# An antibody Fv against the methyltransferase RsmG

## The starting interface

The starting design was an antibody Fv set against the 16S rRNA methyltransferase RsmG from Candidatus Pelagibacteraceae, possibly just one domain of it. All structures and binding changes here were computed, not observed in experiments.

Target: MQKEEVLQILKKKIGFSYNSVDKLEIYHDFLIKSNKKYNLISKNTEKNIWHRHILDSAQLLLFINLKSKTVIVDLGTGAGFPGLVLAIYGDSIPFHVKLYEKSPVKRAFLREIIKKLTLKKC

Starting design: VH: EVQLVESGGGLVQPGGSLRLSCAASGFTISDDSIHWVRQAPGKGLEWVAYIWQKYGVTSYADSVKGRFTISADTSKNTAYLQMNSLRAEDTAVYYCARISRDDPYYDGFDYWGQGTLVTVSS VL: DIQMTQSPSSLSASVGDRVTITCRASQSIRSHLAWYQQKPGKAPKLLIYSASNLASGVPSRFSGSGSGTDFTLTISSLQPEDFATYYCQQLLDLPLTFGQGTKVEIK

A model of the two together, with the target as the first chain:
């Protein structure tokens, strides 16, 4: 599945706003850039990140009822899947996503992308 | 303090060209999504285009696609709207505006310039 | 494109009146809606963001409600400075369309 098809599903079926799609693209680009330095994900994963990771993470929203009091916990989030994708979707809704990651390198990546996207609810 | 100042408006003949400027102060223009909104005399507001320079994102309303080009120069902290092949229906006050990225995320334009008048008349 | 339809196009009211303006989207926009006030010769001013949140520095007599397709801006007690045109805008999807405006005139 190509990026353009993924974006249509995210917007039309799942309900990501144009601004949240922009944030997803920033997240994607920052992950690819960081991966050159830190090996956060495999090269095969890089080729399929929109479909295999971003869309798969976002599909959880079809089954979750997000409310202002909801707290989502993402254990072993790695490069931020699914937790950051859910946080980007709900950025205008005051629910919380807690990300847990053992690796110091991956934690540094997560802190930087949370700052870059201004994700106050993570 | 955040401020946006438009300039470059004026009288131009149909088929002519004009470049509008949106000078920003109090923030780094490439970090935020900058939008152009126009208002024909006595009419409502019409979204025209936006740029998020940091990530190379642009988009345009169908009514201006292929004729208008939005850009930014980070060294001058200024966004531009290059308007070509101007038509009478492009006559309007042109505003530049910003969406806040702070918490809470303002789903709306929180800062606007004063506007610059473009008149397309033979 | 998502069309935004405001009602009424204009209204006249007295100081102290409760004023209600509605905005309808042609499809669900969840809560991605803003309300603006525009006075003659001035740029629009953000009143309400994300359908129901009061923007910084806006008087508490302004409130917004609704989600999905139907939205309401309410001025609980109209003041002389509230003479203006009011616009809604959807921010779900490009192009970021506005309603046609509602002119509020004070008697």
């Amino acid at each position: 599945m190509q990026k353009e098809e993924v974006l249509q599903i995210l917007k039309k079926k799942i309900g990501f706003s144009y601004n949240s799609v922009d944030k997803l693209e920033i997240y994607h680009d920052f992950l690819i850039k960081s991966n050159k330095k830190y090996n956060l994900i495999s090269k095969n994963t890089e080729k399929n990140i929109w479909h295999r990771h971003i869309l798969d993470s976002a599909q959880l929203l079809l089954f979750i009822n997000l409310k202002s009091k909801t707290v989502i916990v993402d254990l072993g989030t790695g490069a931020g899947f699914p937790g950051l994708v859910l946080a980007i979707y709900g950025d205008s809704i005051p629910f919380h996503v807690k990300l847990y990651e053992k690796s110091p390198v991956k934690r540094a990546f997560l802190r930087e992308i949370i700052k870059k996207l201004t994700l106050k609810k993570c | 303090e955040v401020q946006l100042v438009e300039s470059g408006g004026g009288l131009v003949q149909p088929g002519g060209s004009l470049r509008l400027s949106c000078a920003a102060s109090g923030f780094t223009i490439s970090d935020d999504s900058i939008h152009w909104v126009r208002q024909a005399p006595g009419k409502g507001l019409e979204w025209v285009a936006y740029i998020w320079q940091k990530y190379g994102v642009t988009s345009y309303a169908d009514s201006v696609k292929g004729r208008f080009t939005i850009s930014a120069d980070t060294s001058k902290n200024t966004a531009y709207l290059q308007m070509n092949s101007l038509r009478a229906e492009d006559t309007a006050v042109y505003y530049c505006a910003r969406i806040s990225r702070d918490d809470p995320y303002y789903d709306g334009f929180d800062y606007w310039g004063q506007g610059t008048l473009v008149t397309v008349s033979s | 494109d998502i069309q935004m339809t405001q009602s009424p196009s204009s209204l006249s009211a007295s100081v102290g009146d409760r004023v209600t303006i509605t905005c309808r989207a042609s499809q669900s926009i969840r809560s991605h809606l803003a309300w603006y006030q525009q006075k003659p010769g001035k740029a629009p001013k953000l009143l309400i963001y994300s359908a129901s949140n009061l923007a910084s520095g806006v008087p508490s007599r302004f409130s917004g409600s609704g989600s999905g397709t139907d939205f309401t801006l309410t001025i609980s007690s109209l003041q002389p400075e509230d003479f203006a045109t009011y616009y809604c805008q959807q921010l779900l999807d490009l192009p970021l369309t506005f309603g046609q405006g509602t002119k509020v005139e004070i008697k």

Binder residues carry HC (heavy chain) or LC (light chain) and are numbered sequentially along each chain; residues without a prefix are the target's.

The Fv sat across a helix bearing Y18, N19, D22 and I26. HC Y50, LC L94 and LC L96 surrounded Y18, while HC W52 rested on D22 and HC Y55 on I26. HC R101 and HC Y105 hydrogen-bonded to N19. Alongside, LC R30 reached G15 and Y89, and LC D93 paired with K12.

## The margins of CDR-H3 and CDR-L3

Round 1 tried HC D103S, at an aspartate that grazed K120. Once it was introduced, the design became a weaker binder in the prediction. The variant could not be placed reliably, though losing a negative charge beside K120 and K121 may have mattered.

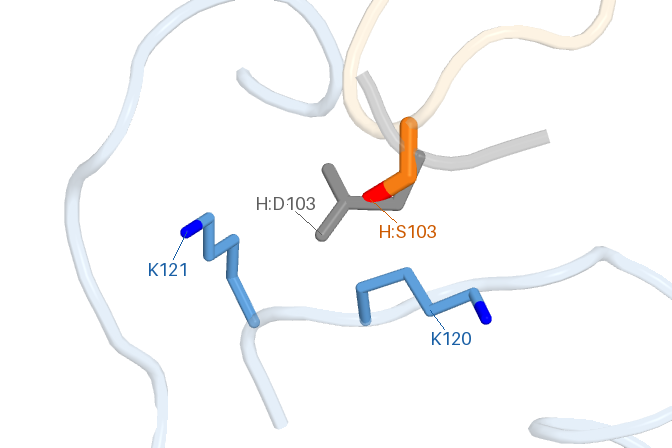
HC D103S near K120 and K121, overlaid on the earlier pose, with the old side chain gray, the new one orange and target residues blue. Throughout, dashed lines are the polar contacts of just the one model drawn; the discussion ignores those that don't recur across predictions.

In round 2, LC L91F replaced a leucine that brushed S17 and Y18. With this edit, the model showed looser binding. Its pose was uncertain, so crowding by the larger ring remained only a guess.

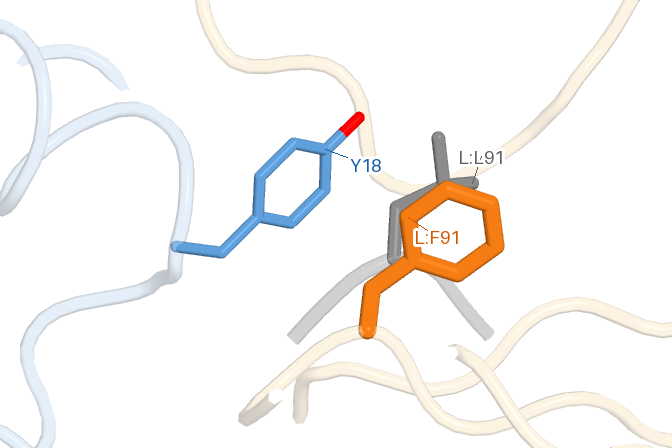
LC L91F beside Y18.

Round 3 made HC D102V, where the aspartate lay at the edge of T118. The variant was predicted to perform like the working design and was not kept. No dependable pose emerged, but the tie suggested that this charge was not essential.

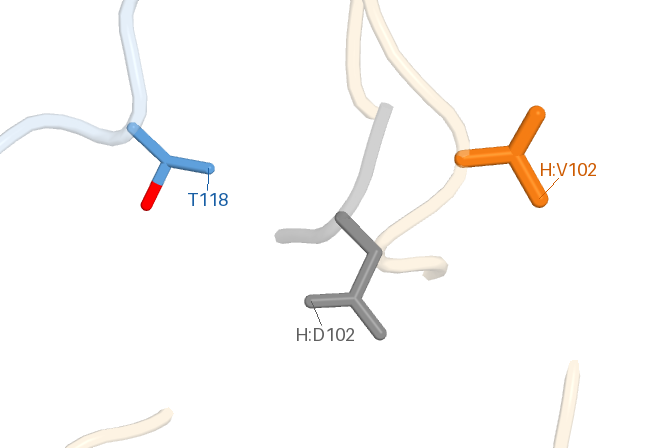
HC D102V near T118, overlaid on the earlier pose.

## CDR-H2 and CDR-H3 along the helix

Round 4 brought HC K54P, replacing a lysine in slight contact with K116. The variant was expected to associate more readily and became the working design. The proline made no lasting contact with the target. It may have stiffened the loop or relieved repulsion between the lysines.

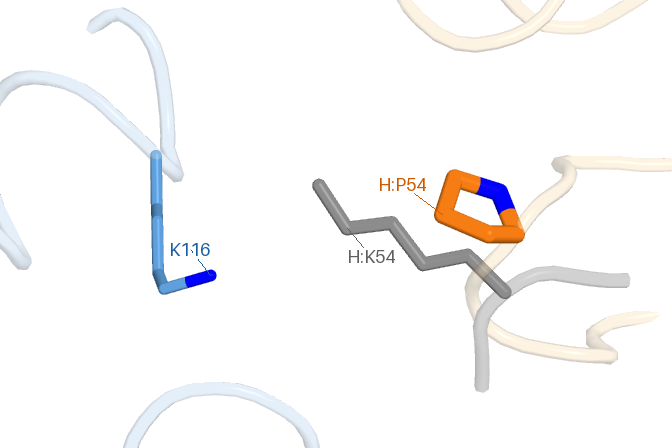
HC K54P near K116.

Round 5 tried HC V57L, at a valine that just reached D22. The edit made the design a weaker predicted binder. There was no trustworthy pose to explain this, although extra hydrocarbon alone offers little to an acidic surface.

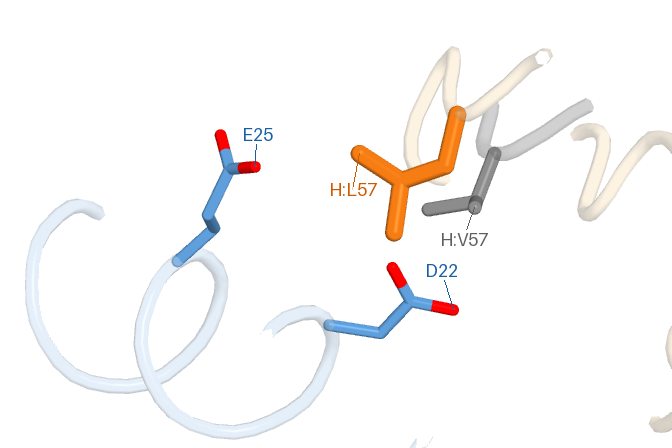
HC V57L near D22 and E25.

In round 6, HC W52D removed a tryptophan lying across D22, K23 and I26. The calculation showed much looser binding and left the pose unresolved. Trading a broad ring for a small acid probably sacrificed packing and brought like charge near D22.

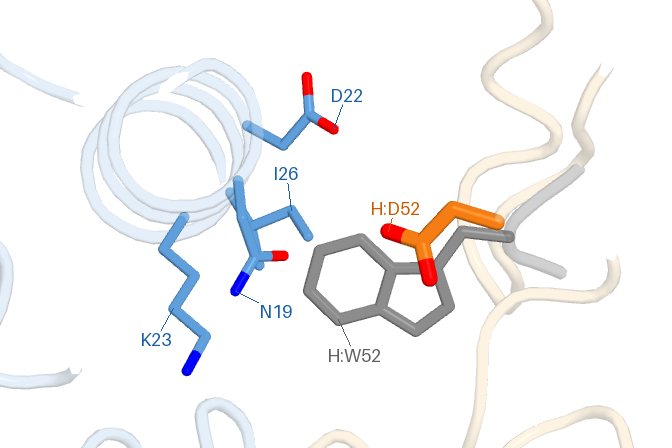
HC W52D with N19, D22, K23 and I26, overlaid on the earlier pose.

Round 7 made HC Y106L, at a tyrosine that skimmed N19, K23, D91 and T118. The variant roughly matched the working design in the model and was set aside. Leucine held no consistent contact, which suggested that the ring's glancing contacts had added little.

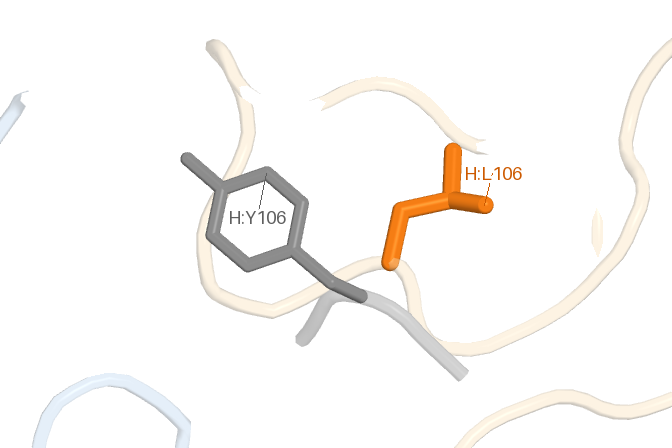
Close-up of HC Y106L, with the old binder overlaid on the new pose and no target residue near enough to draw.

Round 8 returned to the valine at the edge of D22 with HC V57K. This variant was predicted to associate more readily, and it became the working design, retaining HC K54P. The lysine lay against D22 and formed a salt bridge with E25. Since leucine had fared worse here, the likely advantage was a positive charge with enough reach to meet the acidic patch.

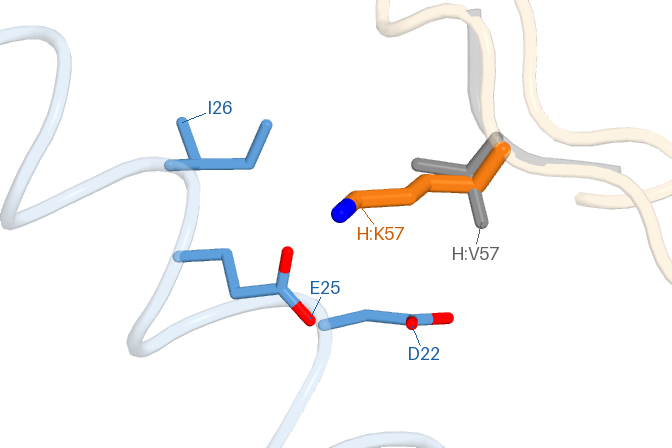
HC V57K with D22, E25 and I26.

## CDR-L3 and the stretch from K11 to Y18

Round 9 introduced LC L92K. The leucine had rested on S17 and shared a backbone hydrogen bond with Y18. With the edit, the design became a much tighter predicted binder and was carried forward.

The lysine preserved those contacts, extended along G15 and F16, and hydrogen-bonded to the backbone of K11. Lysine can pack with its long stem while its tip donates to a carbonyl, which probably suited this stretch. Elsewhere, HC R101 gained packing on Y18 and D22 and a hydrogen bond involving backbone with K23, while HC D102 lost one with K120. The benefit may therefore have reached beyond the edited position.

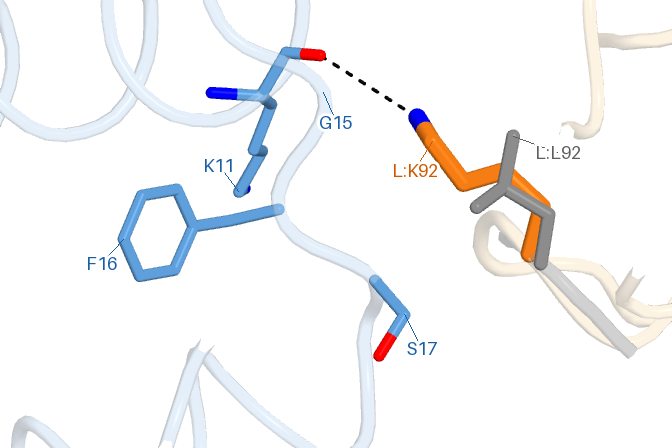
LC L92K alongside K11, G15, F16 and S17.

## The surfaces around Y18, I26 and S92

Round 10 tried HC Y105S. The tyrosine had nestled against Y18, N19 and D91, hydrogen-bonding to Y18 and, through backbone, with D91 and S92. Modelled binding became far looser. Serine touched only S92, and although HC P104 gained contact with D91, HC R101 lost its recently gained contacts. The ring had probably linked the helix to the D91 loop, a span too long for serine.

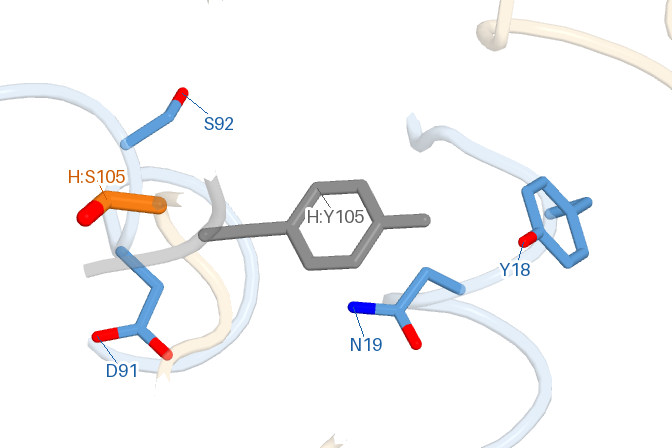
HC Y105S with Y18, N19, D91 and S92.

In round 11, HC Y55N replaced a tyrosine that lay on I26 and K116 and hydrogen-bonded to the K116 backbone. The variant underperformed the working design in the prediction. Asparagine kept I26 but apparently fell short of K116. HC K57 gained a salt bridge with D22, while HC R101 stopped packing on Y18 and D22.

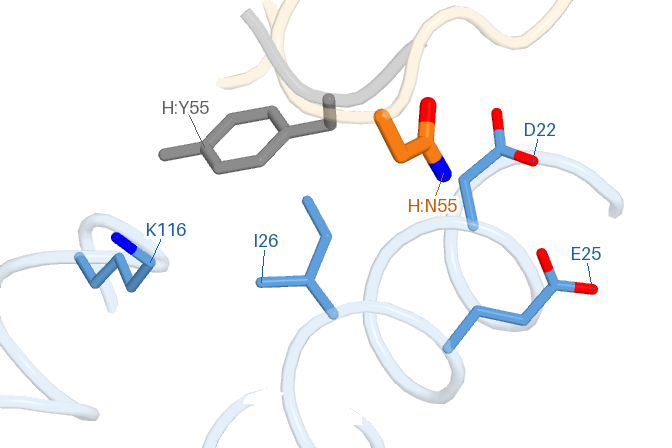
HC Y55N with D22, E25, I26 and K116.

Round 12 made LC S50Y, at a serine that grazed S92. The variant was expected to associate far less readily. Tyrosine settled against S92, but HC R101 lost contacts with Y18, D22 and K23. The added bulk may have disturbed the seating of CDR-H3.

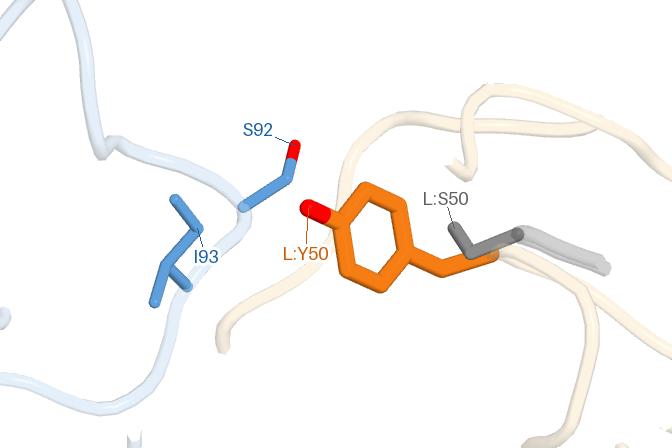
LC S50Y near S92 and I93.

Round 13 revisited the tyrosine spanning I26 and K116 with HC Y55V. The edit produced a much weaker predicted binder. Valine retained only I26, and HC R101 lost packing on Y18, N19 and D22, although HC K57 again paired with D22. Neither a small polar nor a small hydrophobic residue seemed able to replace tyrosine's reach.

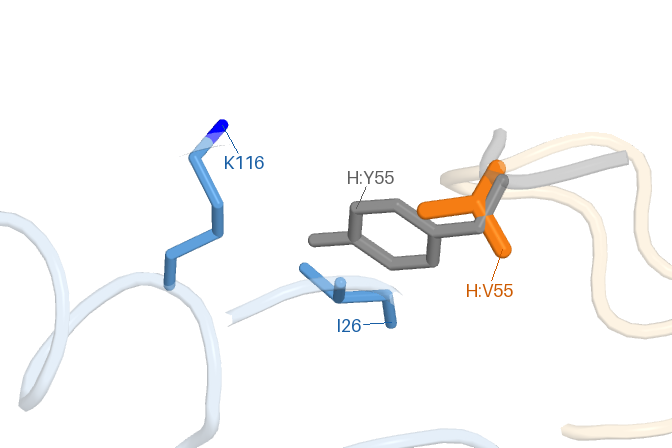
HC Y55V with I26 and K116.

Round 14 tried HC Y105E, at the tyrosine linking Y18 and N19 to D91 and S92. The model showed looser binding. Glutamate touched D91 and S92 but left the helix and set its charge beside D91, and HC R101 lost the same contacts as with serine. Because serine had cost even more, the missing ring was a likelier common cause than repulsion.

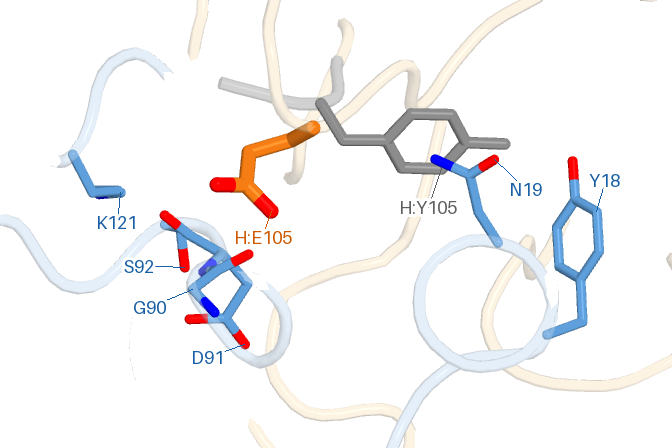
HC Y105E with Y18, N19, D91 and S92.

In round 15, HC I99W replaced an isoleucine in light contact with Y18. The variant fell far below the working design in the prediction. Tryptophan pressed against Y18 and N19, HC Y105 gained P94 and K121, and HC D102 regained its bond with K120. However, HC Y55 lost packing on K116, and HC R101 on Y18 and D22. The large ring probably displaced more useful contacts than it created.

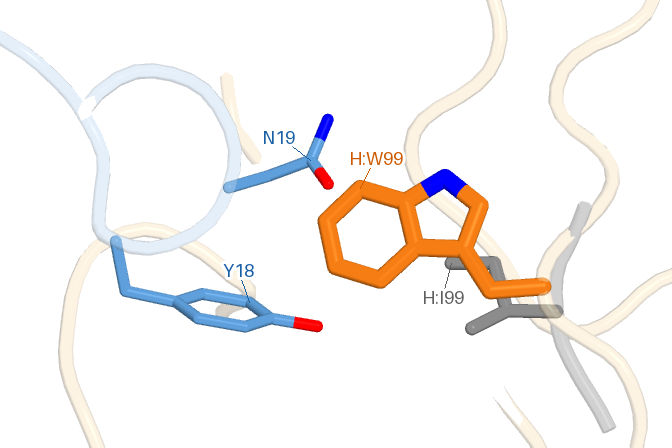
HC I99W beside Y18 and N19.

## The whole interface

The best design combined HC K54P, HC V57K and LC L92K. It was predicted to bind far better than the start, with a confidently modelled interface.

Final design: VH: EVQLVESGGGLVQPGGSLRLSCAASGFTISDDSIHWVRQAPGKGLEWVAYIWQPYGKTSYADSVKGRFTISADTSKNTAYLQMNSLRAEDTAVYYCARISRDDPYYDGFDYWGQGTLVTVSS VL: DIQMTQSPSSLSASVGDRVTITCRASQSIRSHLAWYQQKPGKAPKLLIYSASNLASGVPSRFSGSGSGTDFTLTISSLQPEDFATYYCQQLKDLPLTFGQGTKVEIK

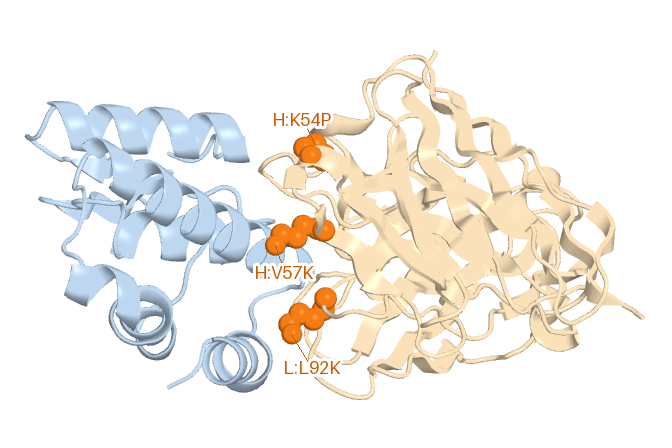
The final complex, with the target pale blue, the binder pale orange and side chains differing from the start as orange spheres.

The predictions favored large aromatics at the core: HC W52 over D22, K23 and I26, HC Y55 reaching K116, and HC Y105 joining Y18 to the D91 loop. They also favored lysines with specific partners, HC K57 for E25 and LC K92 for the K11 backbone, along with proline at HC 54 and an acid at HC 103, near K121. HC Y50, LC L94 and LC L96 enclosed Y18, and HC R101 engaged Y18, N19 and D22, though none of these binder residues was edited. HC 102 and HC 106 each tolerated the substitution tried.

The predictions argued against shrinking the core aromatics, placing acids beside D22 or D91, using leucine at HC 57, or adding large rings at HC 99, LC 50 or LC 91. In these models, a new contact was worth little when it came at the expense of established ones.